Researcher: The target is the rodent KHDC1-like protein, or possibly one domain of it: MGAWWTWPENFDAPLVFYLTEEQEKVIFGQGDAFLPCIEKHSHTLIQLEPWFTATSHTQVTVVGPPKAKQWLRNMVQYLGHQDARCQAQGLEMLQHVRSQPLTKEDLAFSFIACPDTVLLLS

The starting minibinder is: NEEEEEEELEEAIETAMKFLQSFLEVVAKRRKRAFGGGASDDDLEALKERIKKKFRRFIRIDYNKDQ

Predicted structure:
Amino acid sequence: MGAWWTWPENFDAPLVFYLTEEQEKVIFGQGDAFLPCIEKHSHTLIQLEPWFTATSHTQVTVVGPPKAKQWLRNMVQYLGHQDARCQAQGLEMLQHVRSQPLTKEDLAFSFIACPDTVLLLS
Amino acid sequence: NEEEEEEELEEAIETAMKFLQSFLEVVAKRRKRAFGGGASDDDLEALKERIKKKFRRFIRIDYNKDQ
């Protein structure tokens, strides 16, 4: 099977972003209970580290295929969007990746990464 | 047989560990910056070992997910 971790280029250019404590609980659940299933389903390895600056933030570092990293980036952007329709789409993406593996079709959606639904015509 | 399959998996894991080295350096470098240089070499090595242990487990789970 063509597992993504057998390809060295998938460890290049890790995706890094930061989450508040509240965002971490939304995405990964209490005690990061959903982290393993999100990793498995998104085809990525995700490292969470405490980021102790002024508040309790979590630094997220992701390796995996570029399209998988982009999909996760888009999900987080939708979840944090000020528009309630975008927030609802982010939640739908989150519920999807928690429950089932991302397909090539799912990842093509994240490749055309715009925050509004009108740009999801791929 | 089971013994040959386990050896092949361990070889694949060790190969993937080589790929992980650049990621380990990125995470360790960022932790060192976050703590203003207060993180010791022992702390950074402990972090790398924790990530390696996670990755080894991750690979074994992923290897079996097709079943």

Modeller: Every structure and binding outcome we discuss is a computational prediction, not a measurement.

Researcher: Is predicted binding enhanced by changing Phe23 to Leu in the binder's first helix?

Modeller: Yes, enhanced, and this mutant becomes the baseline. Phenylalanine lies against the target's Pro14, Gln47, Thr61 and Val63, while leucine keeps only Thr61 and Val63. However, binder Val26, Val27 and Arg30 now reach target Thr61, Glu49 and Trp51, respectively. Leucine's shape may let the helix settle better against the target's strands.

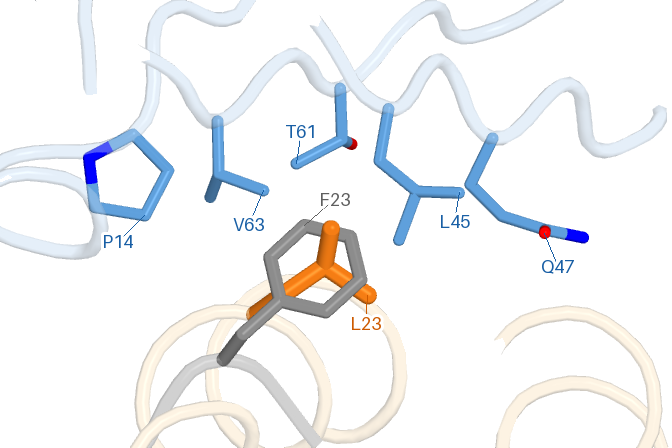
Phe23 to Leu, with the old side chain gray, the new one orange, and target residues, including Thr61 and Val63, blue. Throughout, dashed lines are the polar contacts of just the one model drawn; the discussion ignores those that don't recur across predictions.

Researcher: Does Phe58 to Thr, in the second helix, make this a better binder in the predictions?

Modeller: No, a much worse one. The ring nestles among the target's Trp4, Glu39, Thr44 and Leu45, whereas threonine only grazes Glu39 and Leu45. A small polar side chain probably leaves that patch underfilled.

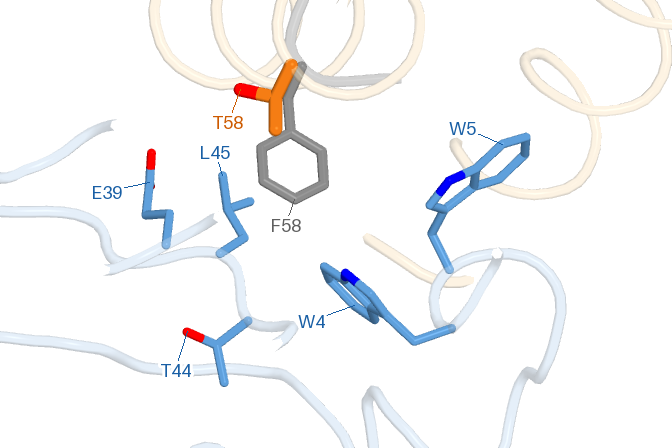
Phe58 to Thr, with target Trp4, Glu39, Thr44 and Leu45.

Researcher: Does Asp62 to Glu, further along that helix, undermine the baseline's predicted binding?

Modeller: Yes, it undermines it. Aspartate hydrogen-bonds to the target's Trp5, but glutamate merely brushes Trp5 and Lys40. The charge is unchanged, so the longer side chain probably misplaces the group that accepts the bond.

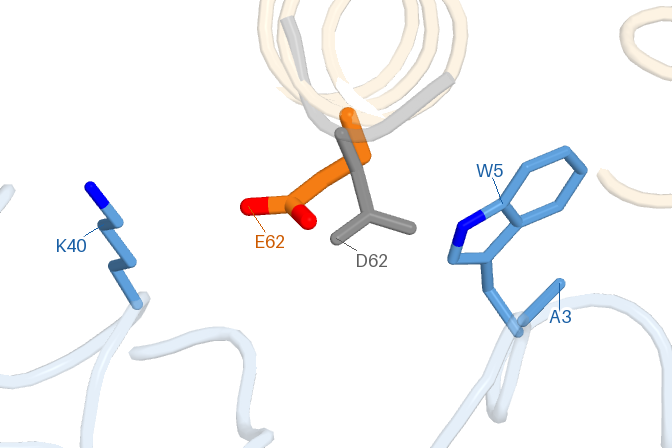
Asp62 to Glu, near target Trp5 and Lys40.

Researcher: Is modelled binding enhanced by Leu20 to Phe in the first helix?

Modeller: No, greatly diminished. Both residues touch the target's Phe11, but the surroundings change. Binder Leu23 and Tyr63 gain contacts, while Val26 loses target Thr61, Val27 loses target Glu49, and Arg30 loses its hydrogen bond to target Tyr18. The bulkier ring may push the helix out of position.

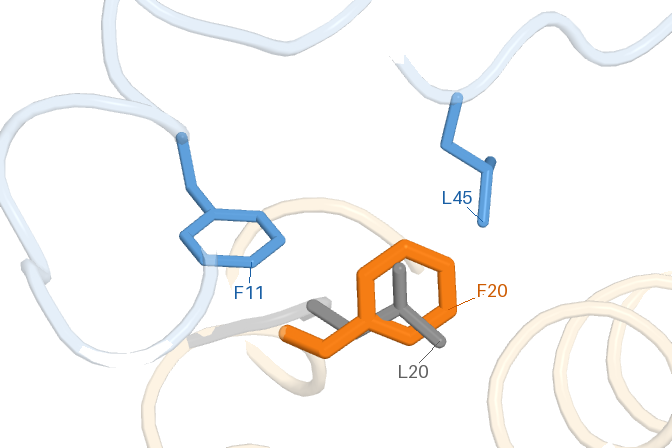
Leu20 to Phe, beside target Phe11 and Leu45.

Researcher: Does Asp62 to Val make for a better predicted binder?

Modeller: No, a worse one. Valine's side chain cannot hydrogen-bond and only skims the target's Trp5 and Lys40, although binder Ala16 gains contact with Trp5. Both replacements for aspartate lose the same bond, which suggests that it matters.

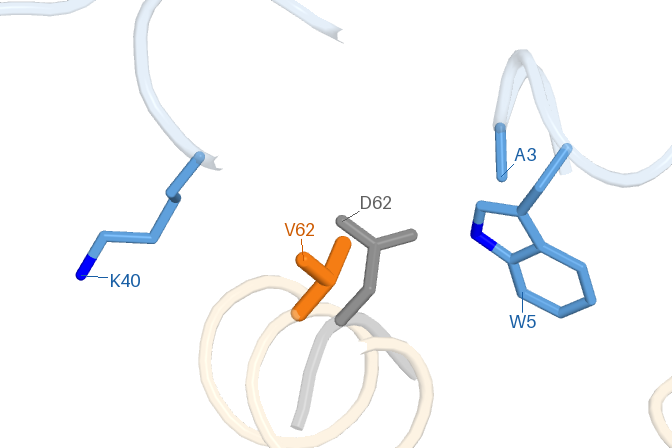
Asp62 to Val, near target Trp5 and Lys40.

Researcher: Does Ile59 to Ala, in the second helix, undermine what the baseline is predicted to do well?

Modeller: No, it keeps pace, and the baseline stays. Alanine still touches the target's Trp5, and binder Ile13, Ala16 and Phe58 close in on that ring. This may offset both the smaller side chain and the contacts lost between binder Val26 and target Thr61, and binder Phe55 and target Phe11.

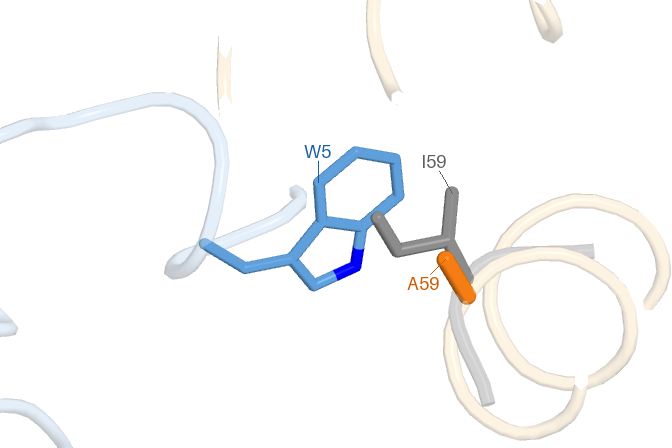
Ile59 to Ala, beside target Trp5.

Researcher: Is computed binding enhanced by Ala16 to Ser in the first helix?

Modeller: No, essentially unaltered, so alanine stays. It sits at the edge of the target's Trp5, whereas serine hydrogen-bonds to that residue's backbone. The new bond may only repay the cost of taking a hydroxyl out of water.

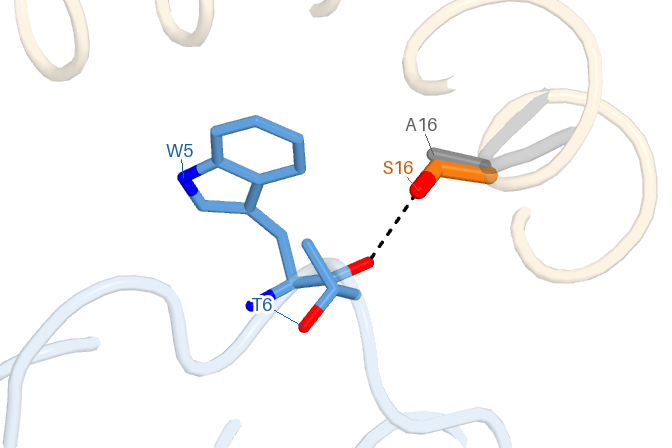
Ala16 to Ser, near target Trp5 and Thr6.

Researcher: Does Arg50 to Asn, in the second helix, give a better binder by prediction?

Modeller: No, it's no different, and we keep arginine. Its salt bridge to the target's Glu49 disappears, asparagine finds no lasting partner, and binder Leu47 also loses Glu49. Apparently, losing that bridge need not be costly in itself.

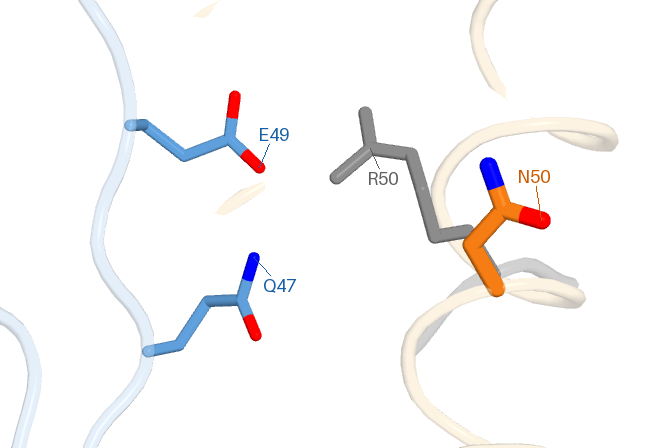
Arg50 to Asn, near target Gln47 and Glu49.

Researcher: Does Lys54 to Arg, one turn along, undermine the baseline's modelled binding?

Modeller: No, it builds on it, and this mutant is the new baseline. Lysine forms a salt bridge with the target's Glu39 and a hydrogen bond to the backbone of Ile46. Arginine keeps both and adds a hydrogen bond to target Gln47. Its broad guanidinium group can serve several acceptors at once, which likely explains the gain.

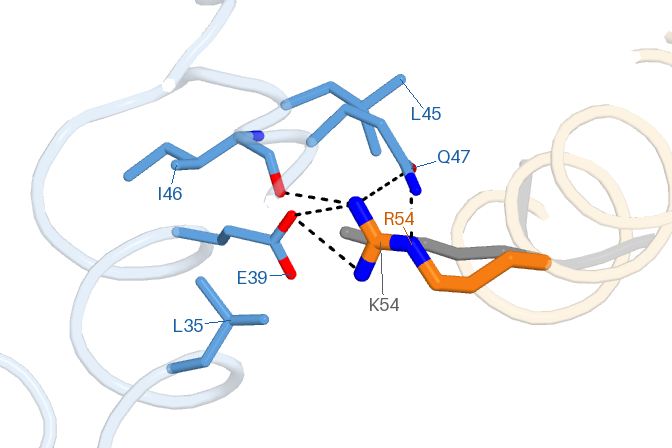
Lys54 to Arg, with target Glu39, Ile46 and Gln47.

Researcher: Is predicted binding enhanced by Ser22 to Pro in the first helix?

Modeller: No, essentially unaltered, so serine stays. Proline keeps the contact with the target's Pro14 but gives up serine's hydrogen bond to the backbone of target Phe11, and binder Leu23 loses target Gln47. Proline also tends to disrupt helices, and the contacts don't explain why it is tolerated.

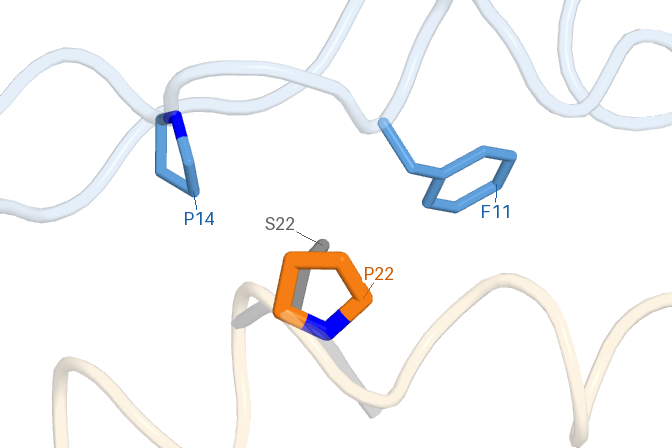
Ser22 to Pro, beside target Phe11 and Pro14.

Researcher: Does Leu23 to Ile make this a better binder in the model?

Modeller: No, a far worse one. In this baseline, leucine meets the target's Gln47, Thr61 and Val63, while isoleucine meets Pro14 and Val63. Binder Ser22 loses its hydrogen bond, and Val26 and Val27 lose target Pro14 and Glu49, respectively. The two side chains are the same size, so isoleucine's branch next to the backbone probably spoils the fit.

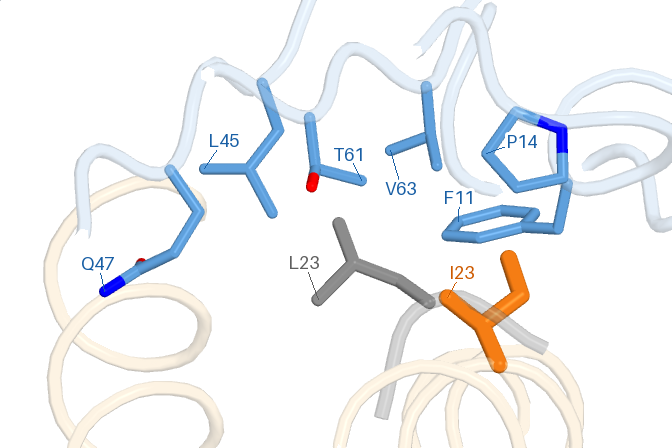
Leu23 to Ile, among target Pro14, Gln47, Thr61 and Val63.

Researcher: Does Phe35 to Leu, at the end of the first helix, undermine the expected binding?

Modeller: No, it keeps pace, without replacing the baseline. Phenylalanine rests against the target's Phe52, and leucine makes no persistent contact. That aromatic pairing at the rim seems to contribute little.

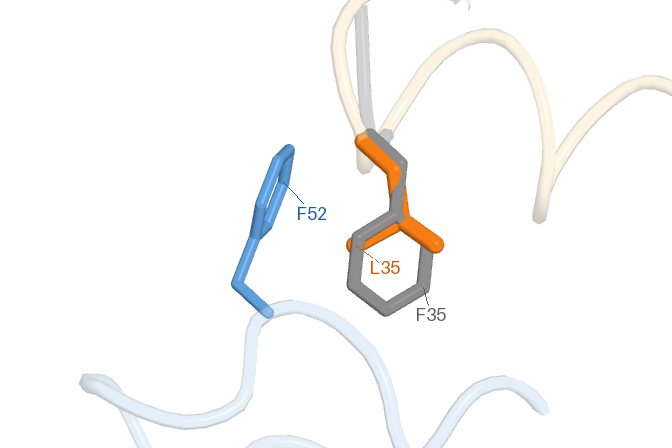
Phe35 to Leu, near target Phe52.

Researcher: Is modelled binding enhanced by Lys65 to Glu in the binder's tail?

Modeller: No, essentially unaltered, and lysine stays. It has no stable partner in the baseline, while glutamate lies against the target's Lys40 and forms a salt bridge. In a loop that is probably mobile and exposed to water, such a pair may be worth little.

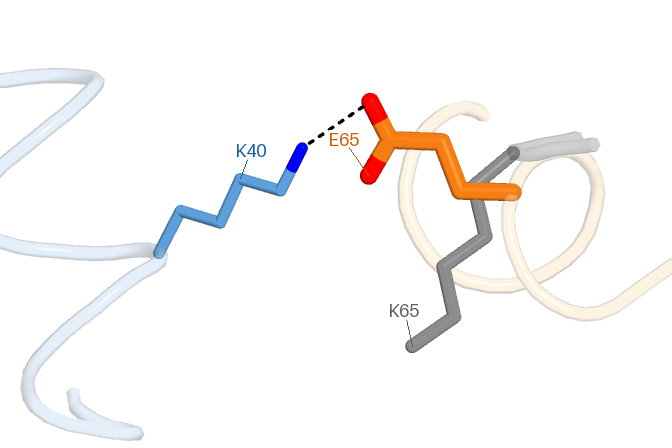
Lys65 to Glu, beside target Lys40.

Researcher: Does Leu9 to Arg, early in the first helix, make a better predicted binder?

Modeller: No, a much worse one. Leucine only grazes the target's Trp5, and arginine holds no contact. Elsewhere, binder Leu20 loses target Phe11 and binder Tyr63 moves against Trp5. So slight a direct contact hardly explains the drop; leucine may instead support the binder's own fold.

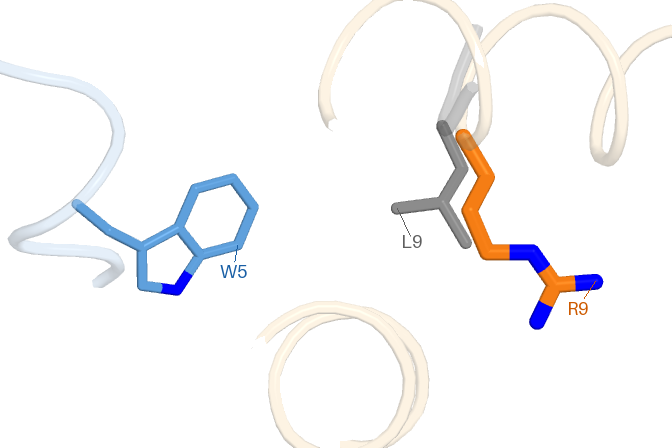
Leu9 to Arg, near target Trp5.

Researcher: Does Val26 to Ile, in the same helix, undermine the baseline's computed binding?

Modeller: Yes, it undermines it. Isoleucine keeps valine's contacts with the target's Pro14 and Thr61 and adds Val16. But binder Arg30 loses its hydrogen bond to target Tyr18, and binder Phe35 leaves target Phe52. The extra bulk may lift the far end of the helix.

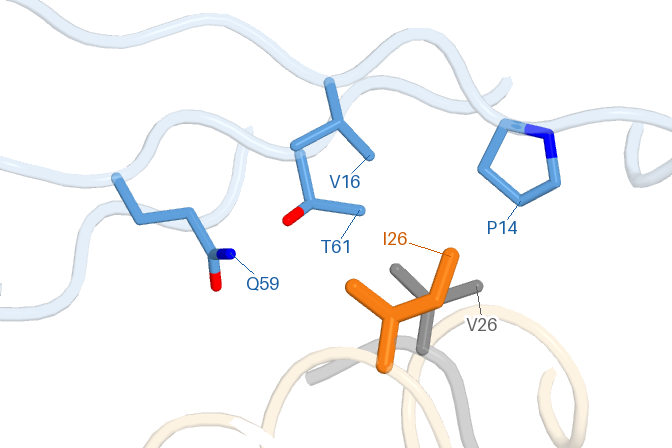
Val26 to Ile, with target Pro14, Val16 and Thr61.

Researcher: Is predicted binding enhanced by Arg50 to Gln?

Modeller: No, diminished. The salt bridge to the target's Glu49 goes, with nothing steady in its place, and binder Phe58 loses target Thr44. Asparagine gave up the same bridge without penalty, though in the earlier baseline, so that loss alone is an incomplete explanation.

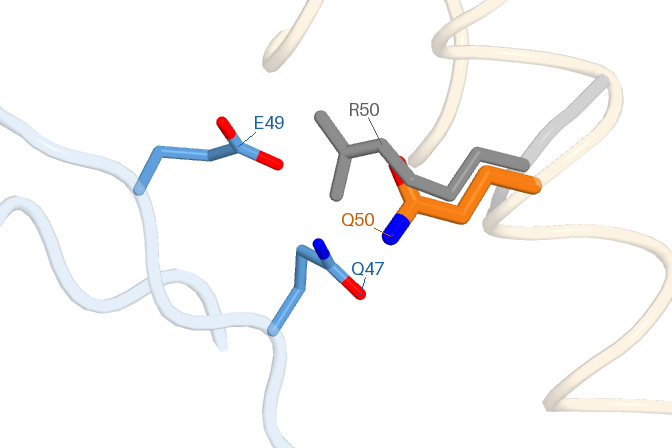
Arg50 to Gln, near target Gln47 and Glu49.

Researcher: Does Leu9 to Ala make this a better binder by prediction?

Modeller: No, a far worse one. The faint contact with the target's Trp5 disappears, and binder Tyr63 again moves onto that ring. Binder Leu23 loses target Gln47, and binder Phe58 loses target Thr44. With both a charged and a small replacement faring badly, leucine's hydrophobic bulk plausibly helps hold the binder in shape.

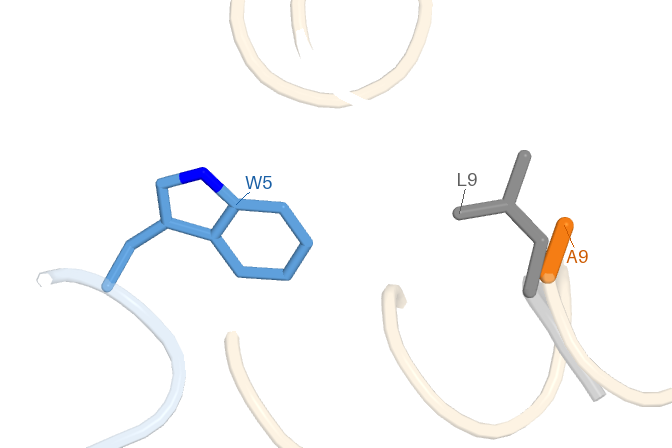
Leu9 to Ala, near target Trp5.

Researcher: Does Arg50 to Tyr undermine the baseline's predicted binding?

Modeller: Yes, severely. Tyrosine cannot form arginine's salt bridge with the target's Glu49, and the mutant has no reliable modelled placement, so its contacts cannot be read. A rigid ring may be hard to accommodate here, but that is conjecture.

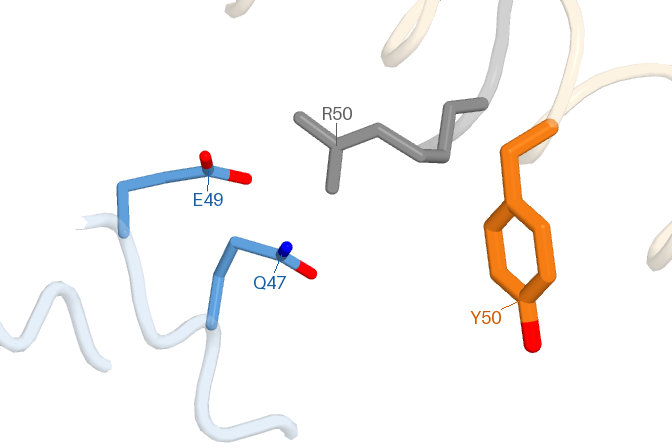
Arg50 to Tyr, with the mutant laid onto the baseline's pose near target Gln47 and Glu49.

Researcher: Which design comes out best overall?

Modeller: The one carrying just the substitutions Phe23 to Leu and Lys54 to Arg. It is predicted to bind far better than the starting design, with a confidently modelled interface.

Its sequence is: NEEEEEEELEEAIETAMKFLQSLLEVVAKRRKRAFGGGASDDDLEALKERIKKRFRRFIRIDYNKDQ

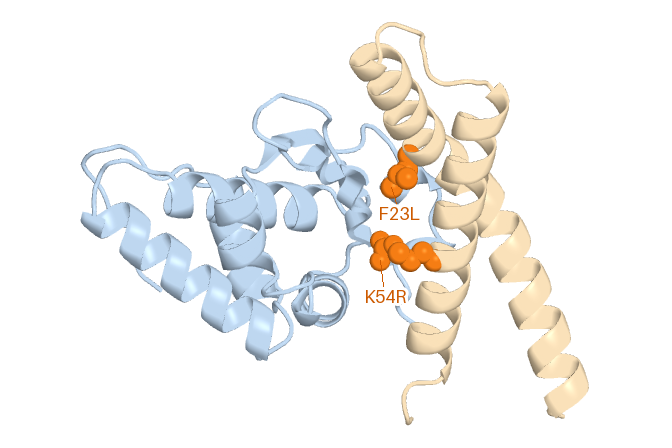
The final complex, with the target pale blue, the binder pale orange, and the substituted side chains as orange spheres.

Researcher: What does this target want from a binder?

Modeller: The predictions favor closely fitted hydrophobic side chains. On the binder's first helix, that means Leu20 against target Phe11, Leu23 against target Gln47, Thr61 and Val63, and a compact Val26 against target Pro14 and Thr61. On the second, they favor a large ring like Phe58 beside target Trp4 and Leu45. Binder Phe19 and Phe55 also cover the target's aromatic patch around Phe11, though neither is varied here.

For polar contacts, they favor Arg54 linking target Glu39, Ile46 and Gln47, and a short Asp62 bonded to target Trp5. Binder Leu9 is worth keeping despite its minimal contact, and Arg50 is the safest choice opposite target Glu49. Binder positions 16, 22, 35, 59 and 65 tolerate the substitutions tried, without predicted gain.

They argue against extra bulk at binder positions 20 and 26, phenylalanine or especially isoleucine at 23, a small polar residue at 58, and glutamine or especially tyrosine at 50. A new contact is no guarantee of better predicted binding, particularly when its neighbors lose theirs.